# Changing an antibody Fv against a ribbon-helix-helix protein

The target is a ribbon-helix-helix domain-containing protein from *Kiloniella laminariae*.

Target sequence: MPDTEVRKRSITIAGHRTSFTLEEAFWQQLRLVAQAEEISINRLVEKIDKTREGNLSSALRIFVLNRLLEQQEKQDSHV

Starting Fv, with heavy (HC) and light (LC) chains each numbered sequentially: VH: QVQLQESGPGLVAPSQSLSITCTVSGFSLTIYPVNWVRQPPGKGLEWLGMIGNGGSTYYNSALKSRLSISKDNSKSQVFLKMNSLHTDDTARYYCARMYILHLNYWGQGTTVTVSS VL: DIVLTQSPASLSASVGETVTITCRASGNIDNDLAWYQQKQGKSPQLLVYYASRLRDGVPSRFSGSGSGTQYSLKINSLQPDDFGSYYCQHFYNRAITFGGGTKLEIK

Folding the sequences together gives this model.
């Protein structure tokens, strides 16, 4: 239940407050990506926002999906 | 694995149109944007445009009157069309997959020569 | 619009030397800079993203650095496989800009 809870999030992008909604499970994955890339979650969201076409929440969910698929490819590599 | 491969006409006459197909595998066009980049012989890289995962297109402003990018998600294909060709359009044409702000996978490119 | 200026345009060096290639942006780009290597007759390949992060599989003798408007790619202990062209890249306002390139040739 908590992982599927949609929550309102706010971040500052280029001096402007941006609000969006995102399920906790996706937010937690974004935090892990930001940690691995050694940037803040705000900086990660800002970078994704620069190339999005639709709403930010959808772009963030697709980004998380892409990251997990990329991690799965690395784990499935065998000698 | 992620692969991109360009297929084009090789030789095209001036004033005609160029059509190149980028066929992708190992990822979905509904998830990743694809960019087109060209390189004239002996010169640097020139960005032509991109198509986003949702289908929005963006073009190099100097070339946009002659460019059209489209895709077919079900066929895993991205298309580049360029009208009114000049000999200066002779180049190797690449498609490349975009991750956030950079191009992490490139096709091997296809050479297009614009000559009479 | 952001313009990327690479220097030098060409560079000759020997195997085992250390070289540095620079990329200057016309405005602050906040470390949103990538570096690409292109070997003769091949496609460009991503080396560095976010100015200093190495792509998985890139040898540690490559390093990226910089901030604001000034960025560098350093190659320690050059190997024969490192010769080719290098390009920096930035994304601004829905467009990609490349630097003019640096050709690294064997001396």
């Amino acid at each position: 239940m908590p992982d599927t809870e949609v929550r309102k999030r706010s971040i500052t992008i280029a001096g402007h407050r941006t609000s969006f909604t995102l399920e906790e499970a996706f937010w937690q994955q974004l935090r892990l990506v930001a940690q691995a890339e050694e940037i803040s979650i705000n900086r990660l969201v800002e970078k994704i926002d620069k190339t999005r076409e639709g709403n930010l929440s959808s772009a963030l969910r697709i980004f998380v999906l892409n990251r997990l698929l990329e991690q799965q490819e690395k784990q499935d590599s065998h000698v | 694995q992620v692969q991109l491969q360009e297929s084009g006409p090789g030789l095209v006459a001036p004033s005609q149109s160029l059509s190149i197909t980028c066929t992708v595998s190992g990822f979905s066009l509904t998830i990743y944007p694809v960019n087109w980049v060209r390189q004239p012989p002996g010169k640097g890289l020139e960005w032509l445009g991109m198509i986003g995962n949702g289908g929005s297109t963006y073009y190099n402003s100097a070339l946009k009157s002659r460019l059209s990018i489209s895709k077919d998600n079900s066929k895993s294909q991205v298309f580049l069309k360029m009208n009114s060709l000049h000999t200066d359009d002779t180049a190797r044409y690449y498609c490349a997959r975009m991750y956030i702000l950079h191009l992490n996978y490139w096709g091997q490119g296809t050479t297009v020569t614009v000559s009479s | 619009d952001i313009v990327l200026t690479q220097s030098p345009a060409s560079l000759s060096a020997s195997v085992g030397e250390t070289v540095t290639i620079t990329c200057r942006a016309s405005g602050n780009i906040d470390n949103d800079l990538a570096w690409y290597q292109q070997k003769q007759g091949k496609s460009p390949q991503l080396l560095v993203y976010y100015a200093s992060r190495l792509r998985d599989g890139v040898p540690s003798r490559f390093s990226g650095s910089g901030s604001g408007t000034q960025y560098s790619l350093k190659i320690n202990s050059l190997q024969p496989d490192d010769f080719g062209s290098y390009y920096c890249q930035h994304f601004y306002n829905r467009a990609i800009t490349f630097g003019g390139g640096t050709k690294l040739e064997i001396k």

Every structure and effect described here comes from a computed model of the complex rather than from measurement.

## Step 1: LC Y50R

The LC Y50R variant is predicted to associate with the target far less readily than the reference, the best design so far (here, the starting Fv). LC Tyr50 hydrogen-bonds to target Glu37 and rests against Ile39 and Lys47. The variant cannot be placed reliably, plausibly because arginine removes the ring and brings positive charge beside Lys47.

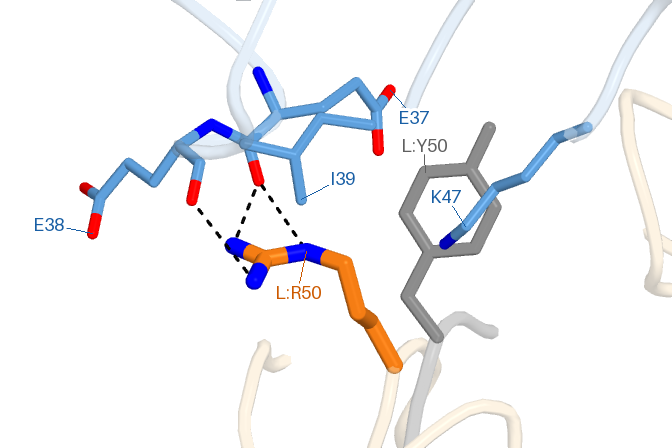
LC Y50R near target Glu37, Ile39 and Lys47, with the old side chain gray, the new one orange and target residues blue. Dashes in these pictures mark polar contacts in a single prediction; only those that persist from model to model count as bonds in the text.

## Step 2: HC N53G, LC D32L, LC R94W

For HC N53G, LC D32L and LC R94W, the predicted effect is a large decrease in binding. Originally, HC Asn53 bonds through its backbone to target Glu53, LC Asp32 forms salt bridges with target Lys47 and Lys50, and LC Arg94 bonds to the backbone of target Arg52. No trustworthy complex emerges, perhaps partly because leucine cannot replace the salt bridges.

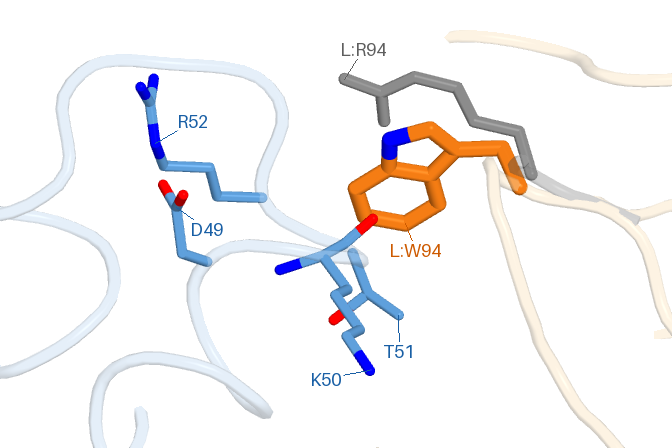
LC R94W overlaid on the reference pose, near target Thr51 and Arg52.

## Step 3: HC M98E, LC F91Y

If the binder takes on HC M98E and LC F91Y, its engagement is expected to be severely impaired. HC Met98 grazes target Thr51, and LC Phe91 lies against it. The new arrangement is uncertain, but partly burying a glutamate could be costly.

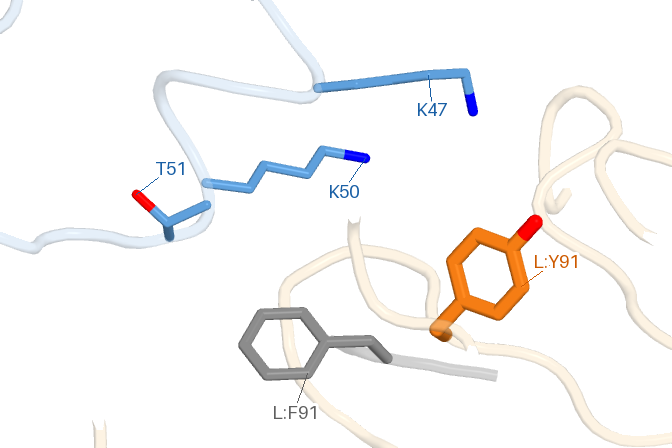
LC F91Y beside target Lys47, Lys50 and Thr51.

## Step 4: HC Y32M

HC Y32M appears beneficial to predicted binding and is carried forward. In CDR-H1, the tyrosine lies against target Asn66, whereas the methionine only brushes target Glu70. These contacts do not explain the gain.

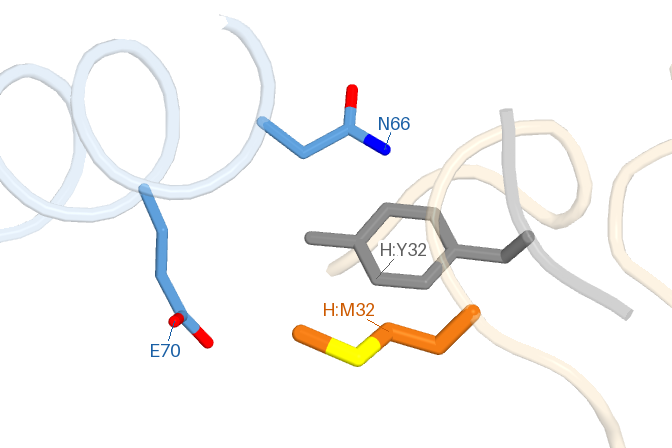
HC Y32M beside target Asn66 and Glu70.

## Step 5: LC R53E

The LC R53E variant is predicted to associate far less readily than the reference. LC Arg53 forms a salt bridge with target Glu38, leans on Glu37 and bonds to the backbone of Ala36. Glutamate would probably be repelled by this acidic patch, although the variant's placement is unresolved.

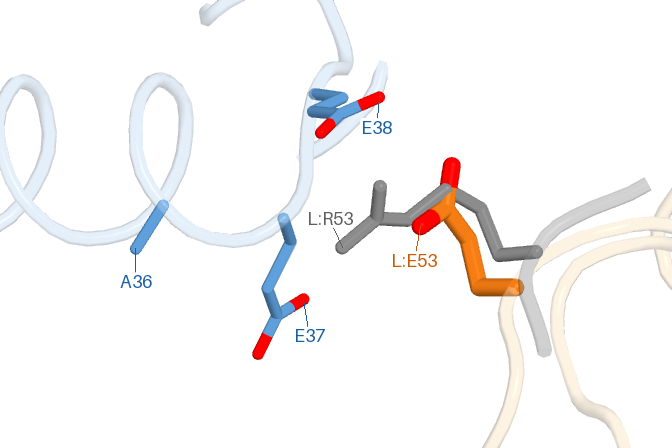
LC R53E beside target Ala36, Glu37 and Glu38.

## Step 6: HC I100L, LC F91Y

For HC I100L with LC F91Y, computed binding increases, and both changes join the reference. HC Leu100 keeps isoleucine's contacts with target Lys47 and Phe63 and also reaches Ile48. LC Tyr91 retains the ring's packing against target Lys50 and Thr51 and adds a hydrogen bond to the Lys50 backbone, though HC Leu101 loses touch with that lysine.

Either change could carry the gain. Since LC Tyr91 is accommodated here, HC M98E becomes the likelier culprit in step 3.

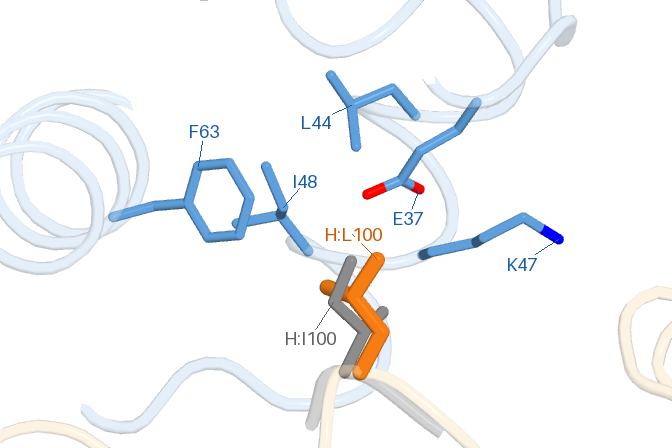
HC I100L among target Leu44, Lys47, Ile48 and Phe63.

## Step 7: HC L101S, LC D32Y, LC R53W

With HC L101S, LC D32Y and LC R53W, engagement is expected to suffer greatly. In the reference, HC Leu101 rests on target Lys47, LC Asp32 pairs with target Arg43, Lys47 and Lys50, and LC Arg53 meets target Glu37 and Glu38. The variant has no dependable placement; trading complementary charges for bulky rings is a plausible cause.

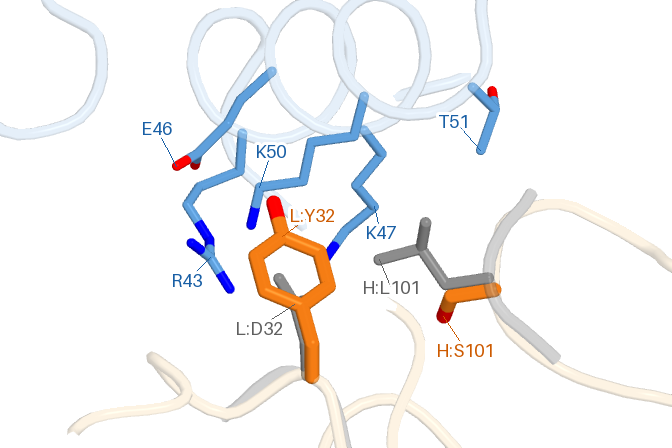
LC D32Y and HC L101S overlaid on the reference pose, near target Arg43, Lys47 and Lys50.

## Step 8: HC Y58Q, HC Y99R, LC Y91Q

Together, HC Y58Q, HC Y99R and LC Y91Q appear strongly detrimental to modelled binding. HC Tyr99 bonds to target Glu37 and contacts Phe63. Arginine instead forms salt bridges with target Glu37 and Glu70, but leaves Phe63 and approaches the like-charged Arg67. LC Gln91 loses the hold on target Lys50, and HC Gln58 loses a faint contact with target Glu53. New salt bridges apparently need not repay lost aromatic packing.

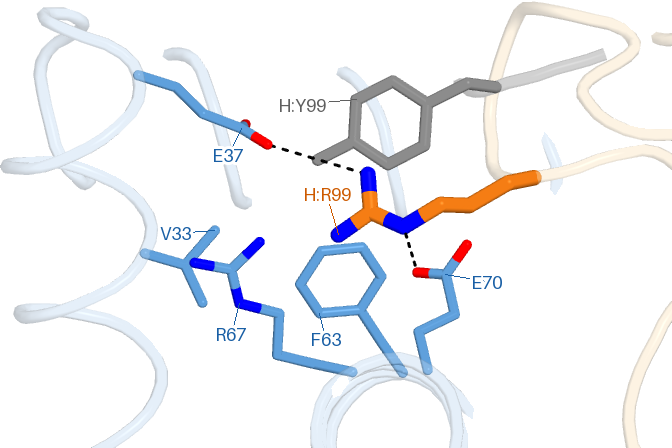
HC Y99R among target Glu37, Phe63, Arg67 and Glu70.

## Step 9: HC G54S, HC L100F, LC D32S

The variant with HC G54S, HC L100F and LC D32S is predicted to associate less readily than the reference. HC Phe100 additionally reaches target Leu44 and Thr51. HC Ser54 adds a hydrogen bond to target Glu53, but HC Gly55 and Ser56 lose their backbone bonds to it. LC Ser32 replaces the aspartate's salt bridges with a hydrogen bond to target Lys47. The polar losses may outweigh the added packing.

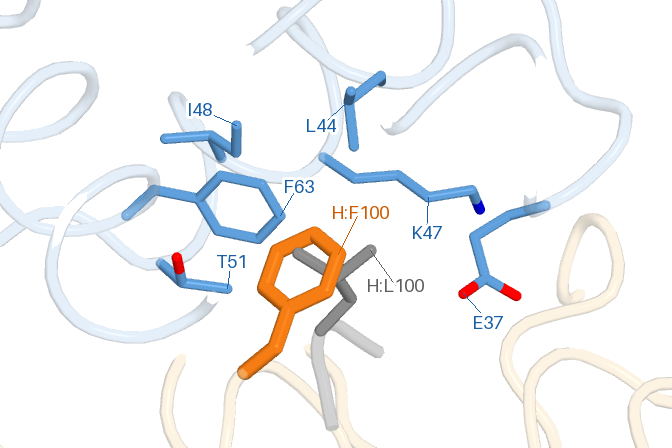
HC L100F among target Leu44, Ile48, Thr51 and Phe63.

## Step 10: HC G52R, LC D32Q, LC R53Y

For HC G52R, LC D32Q and LC R53Y, predicted binding falls sharply. HC Gly52 skims target Glu53, while LC Asp32 and LC Arg53 face the target's basic and acidic patches, respectively. The new contacts are uncertain, but as in step 7, neutralizing both LC charges may contribute.

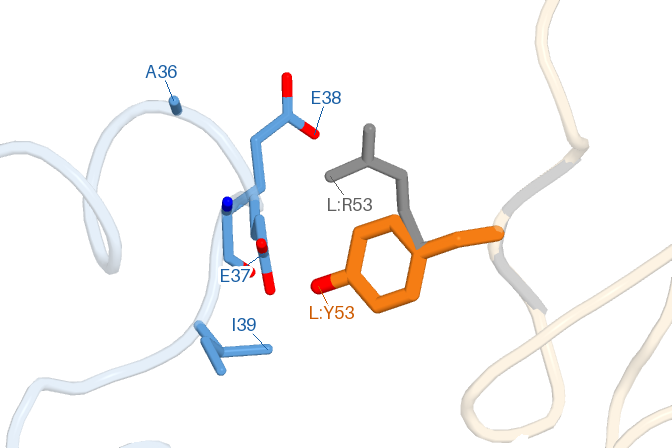
LC R53Y overlaid on the reference pose, near target Glu37 and Glu38.

## Step 11: HC Y99F, LC Y91S

If the binder takes on HC Y99F and LC Y91S, its engagement is expected to be badly impaired. HC Phe99 lacks the hydroxyl for bonding to target Glu37, and LC Ser91 lacks the ring that covers target Lys50 and Thr51. Either loss could matter, and no reliable structure helps separate them.

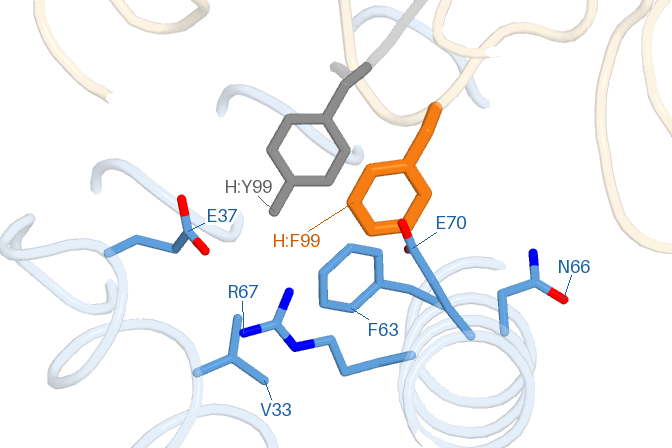
HC Y99F near target Val33, Glu37 and Phe63.

## Step 12: HC G52R, HC R97M

HC G52R with HC R97M appears highly detrimental to computed binding. HC Arg52 gains contact with target Thr51 and Glu53, and HC Tyr58 now bonds to that glutamate, but the backbone bonds to it from HC Gly54, Gly55 and Ser56 disappear. HC Met97 also gives up a salt bridge with target Glu70. A large side chain replacing glycine may disturb the way CDR-H2 cradles Glu53.

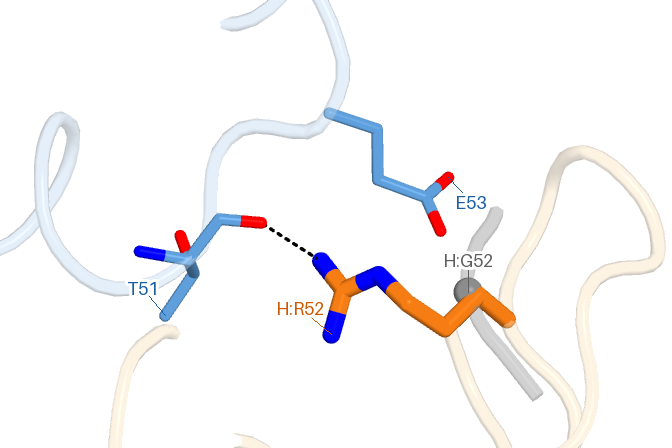
HC G52R beside target Thr51 and Glu53.

## Step 13: HC G52T, HC L101P

The variant with HC G52T and HC L101P is predicted to associate far less readily than the reference. Threonine may crowd the loop beside target Glu53, while proline could bend CDR-H3 and remove leucine's contact with target Lys47. Without a credible modelled complex, both ideas remain tentative.

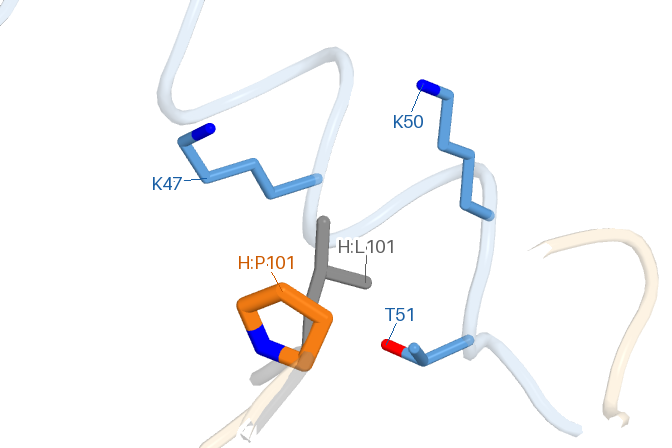
HC L101P overlaid on the reference pose, near target Lys47, Lys50 and Thr51.

## Step 14: HC I31L, HC N53Y, LC N31D

For HC I31L, HC N53Y and LC N31D, predicted binding increases, and all three enter the reference. Where HC Ile31 meets target Asn66 and Glu70, leucine meets Ile62, Leu65 and Asn66. HC Tyr53 turns asparagine's glancing contacts into packing against target Glu53 and Ile62, with hydrogen bonds to Glu53. LC Asn31 grazes target Arg43, whereas the aspartate makes no lasting contact.

Better coverage of the hydrophobic surface around target Ile62 is a reasonable explanation, though no change is tested alone.

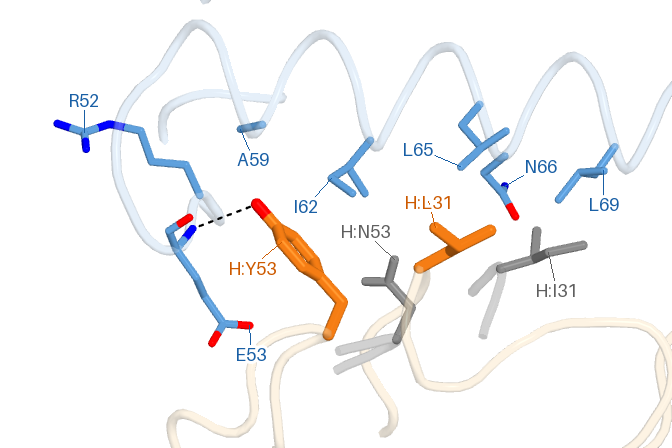
HC I31L and HC N53Y near target Glu53, Ile62, Leu65 and Asn66.

## Step 15: HC M32Y, LC Y91F

If HC M32Y and LC Y91F restore the starting residues, engagement is expected to weaken. HC Tyr32 keeps methionine's contact with target Asn66 and adds hydrogen bonds to Asn66 and Glu70, but HC Leu31 loses target Ile62 and Leu65. LC Phe91 keeps its packing but cannot bond to the target Lys50 backbone. That missing bond or the neighbouring leucine's lost packing could explain the decline.

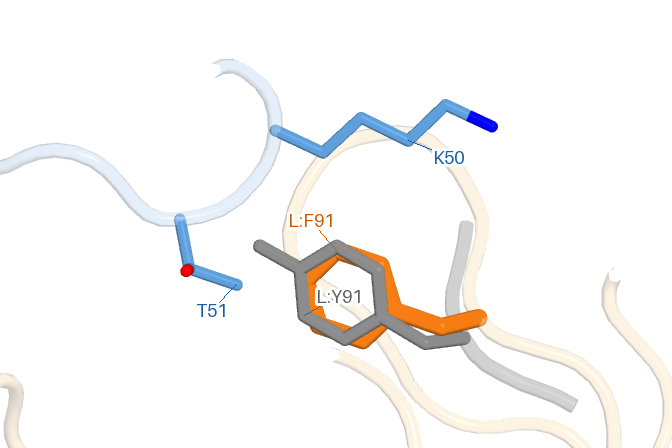
LC Y91F beside target Lys50 and Thr51.

## Step 16: HC G52D, LC D30N, LC D32S

HC G52D, LC D30N and LC D32S together appear very harmful to predicted binding. LC Asp30 bonds through its backbone to target Arg43, in the basic patch that LC Asp32 also engages. The variant's position is undetermined, but removing acids there while adding one near target Glu53 probably worsens the charge match.

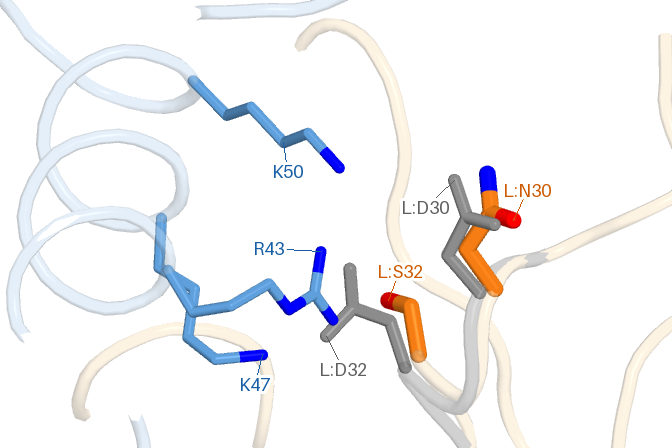
LC D32S and LC D30N overlaid on the reference pose, near target Arg43, Lys47 and Lys50.

## Step 17: HC M32Y, HC L100D, LC R53K

With HC M32Y, HC L100D and LC R53K, the binder is predicted to associate far less readily than the reference. HC Tyr32 still meets target Asn66. LC Lys53 keeps the salt bridge to target Glu38 but loses the bond to the Glu37 backbone. HC Asp100 gives up leucine's close fit against target Leu44, Lys47, Ile48 and Phe63. A charge in that largely hydrophobic site is probably the main cost.

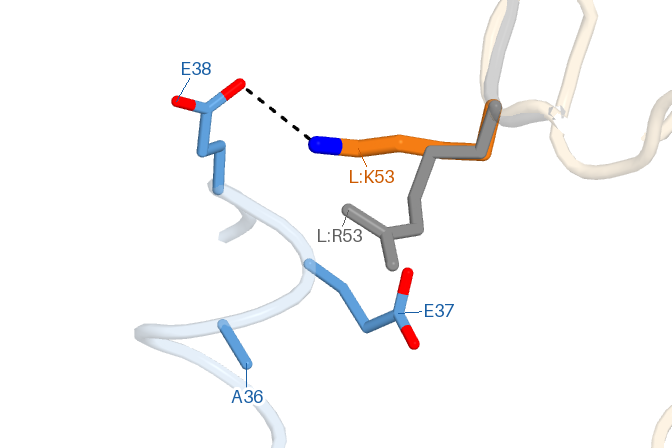
LC R53K near target Glu37 and Glu38, with the old binder overlaid on the new pose.

## The resulting design

The best design comes from step 14 and is predicted to bind far better than the start. It carries HC I31L, Y32M, N53Y and I100L, with LC N31D and F91Y.

Final sequence: VH: QVQLQESGPGLVAPSQSLSITCTVSGFSLTLMPVNWVRQPPGKGLEWLGMIGYGGSTYYNSALKSRLSISKDNSKSQVFLKMNSLHTDDTARYYCARMYLLHLNYWGQGTTVTVSS VL: DIVLTQSPASLSASVGETVTITCRASGNIDDDLAWYQQKQGKSPQLLVYYASRLRDGVPSRFSGSGSGTQYSLKINSLQPDDFGSYYCQHYYNRAITFGGGTKLEIK

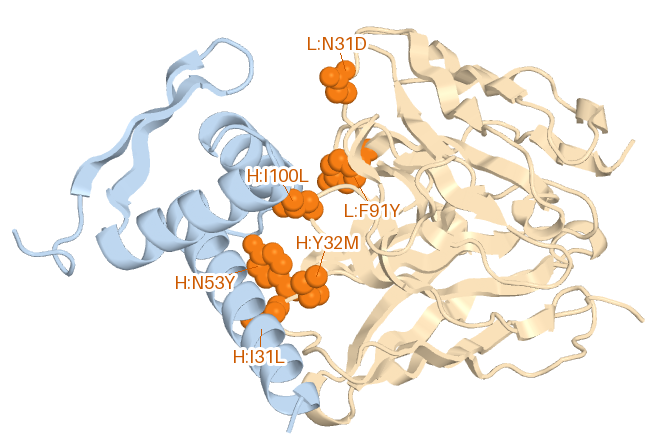
The final complex, with the target pale blue, the binder pale orange and the changed side chains as orange spheres.

## What this target wants from a binder

The predictions favor a hydrophobic centre flanked by matching charges. Leucine at HC 100 suits target Leu44, Ile48 and Phe63. Aspartate at LC 32 suits target Arg43, Lys47 and Lys50, and arginine at LC 53 suits target Glu37 and Glu38.

They also favor tyrosines that both pack and hydrogen-bond: LC 50 and HC 99 at target Glu37, LC 91 at target Lys50, and HC 53 at target Glu53. Glycines at HC 52, 54 and 55 seem to help the loop backbone hold that last glutamate. In CDR-H1, the preferred pair is Leu31, covering target Ile62 and Leu65, and Met32.

The clearest things to avoid, each tested alone, are arginine at LC 50 and glutamate at LC 53. Combined changes argue more tentatively against neutralizing LC Asp32, enlarging HC Gly52, placing acids at HC 98 or 100, and trading established packing for new polar contacts.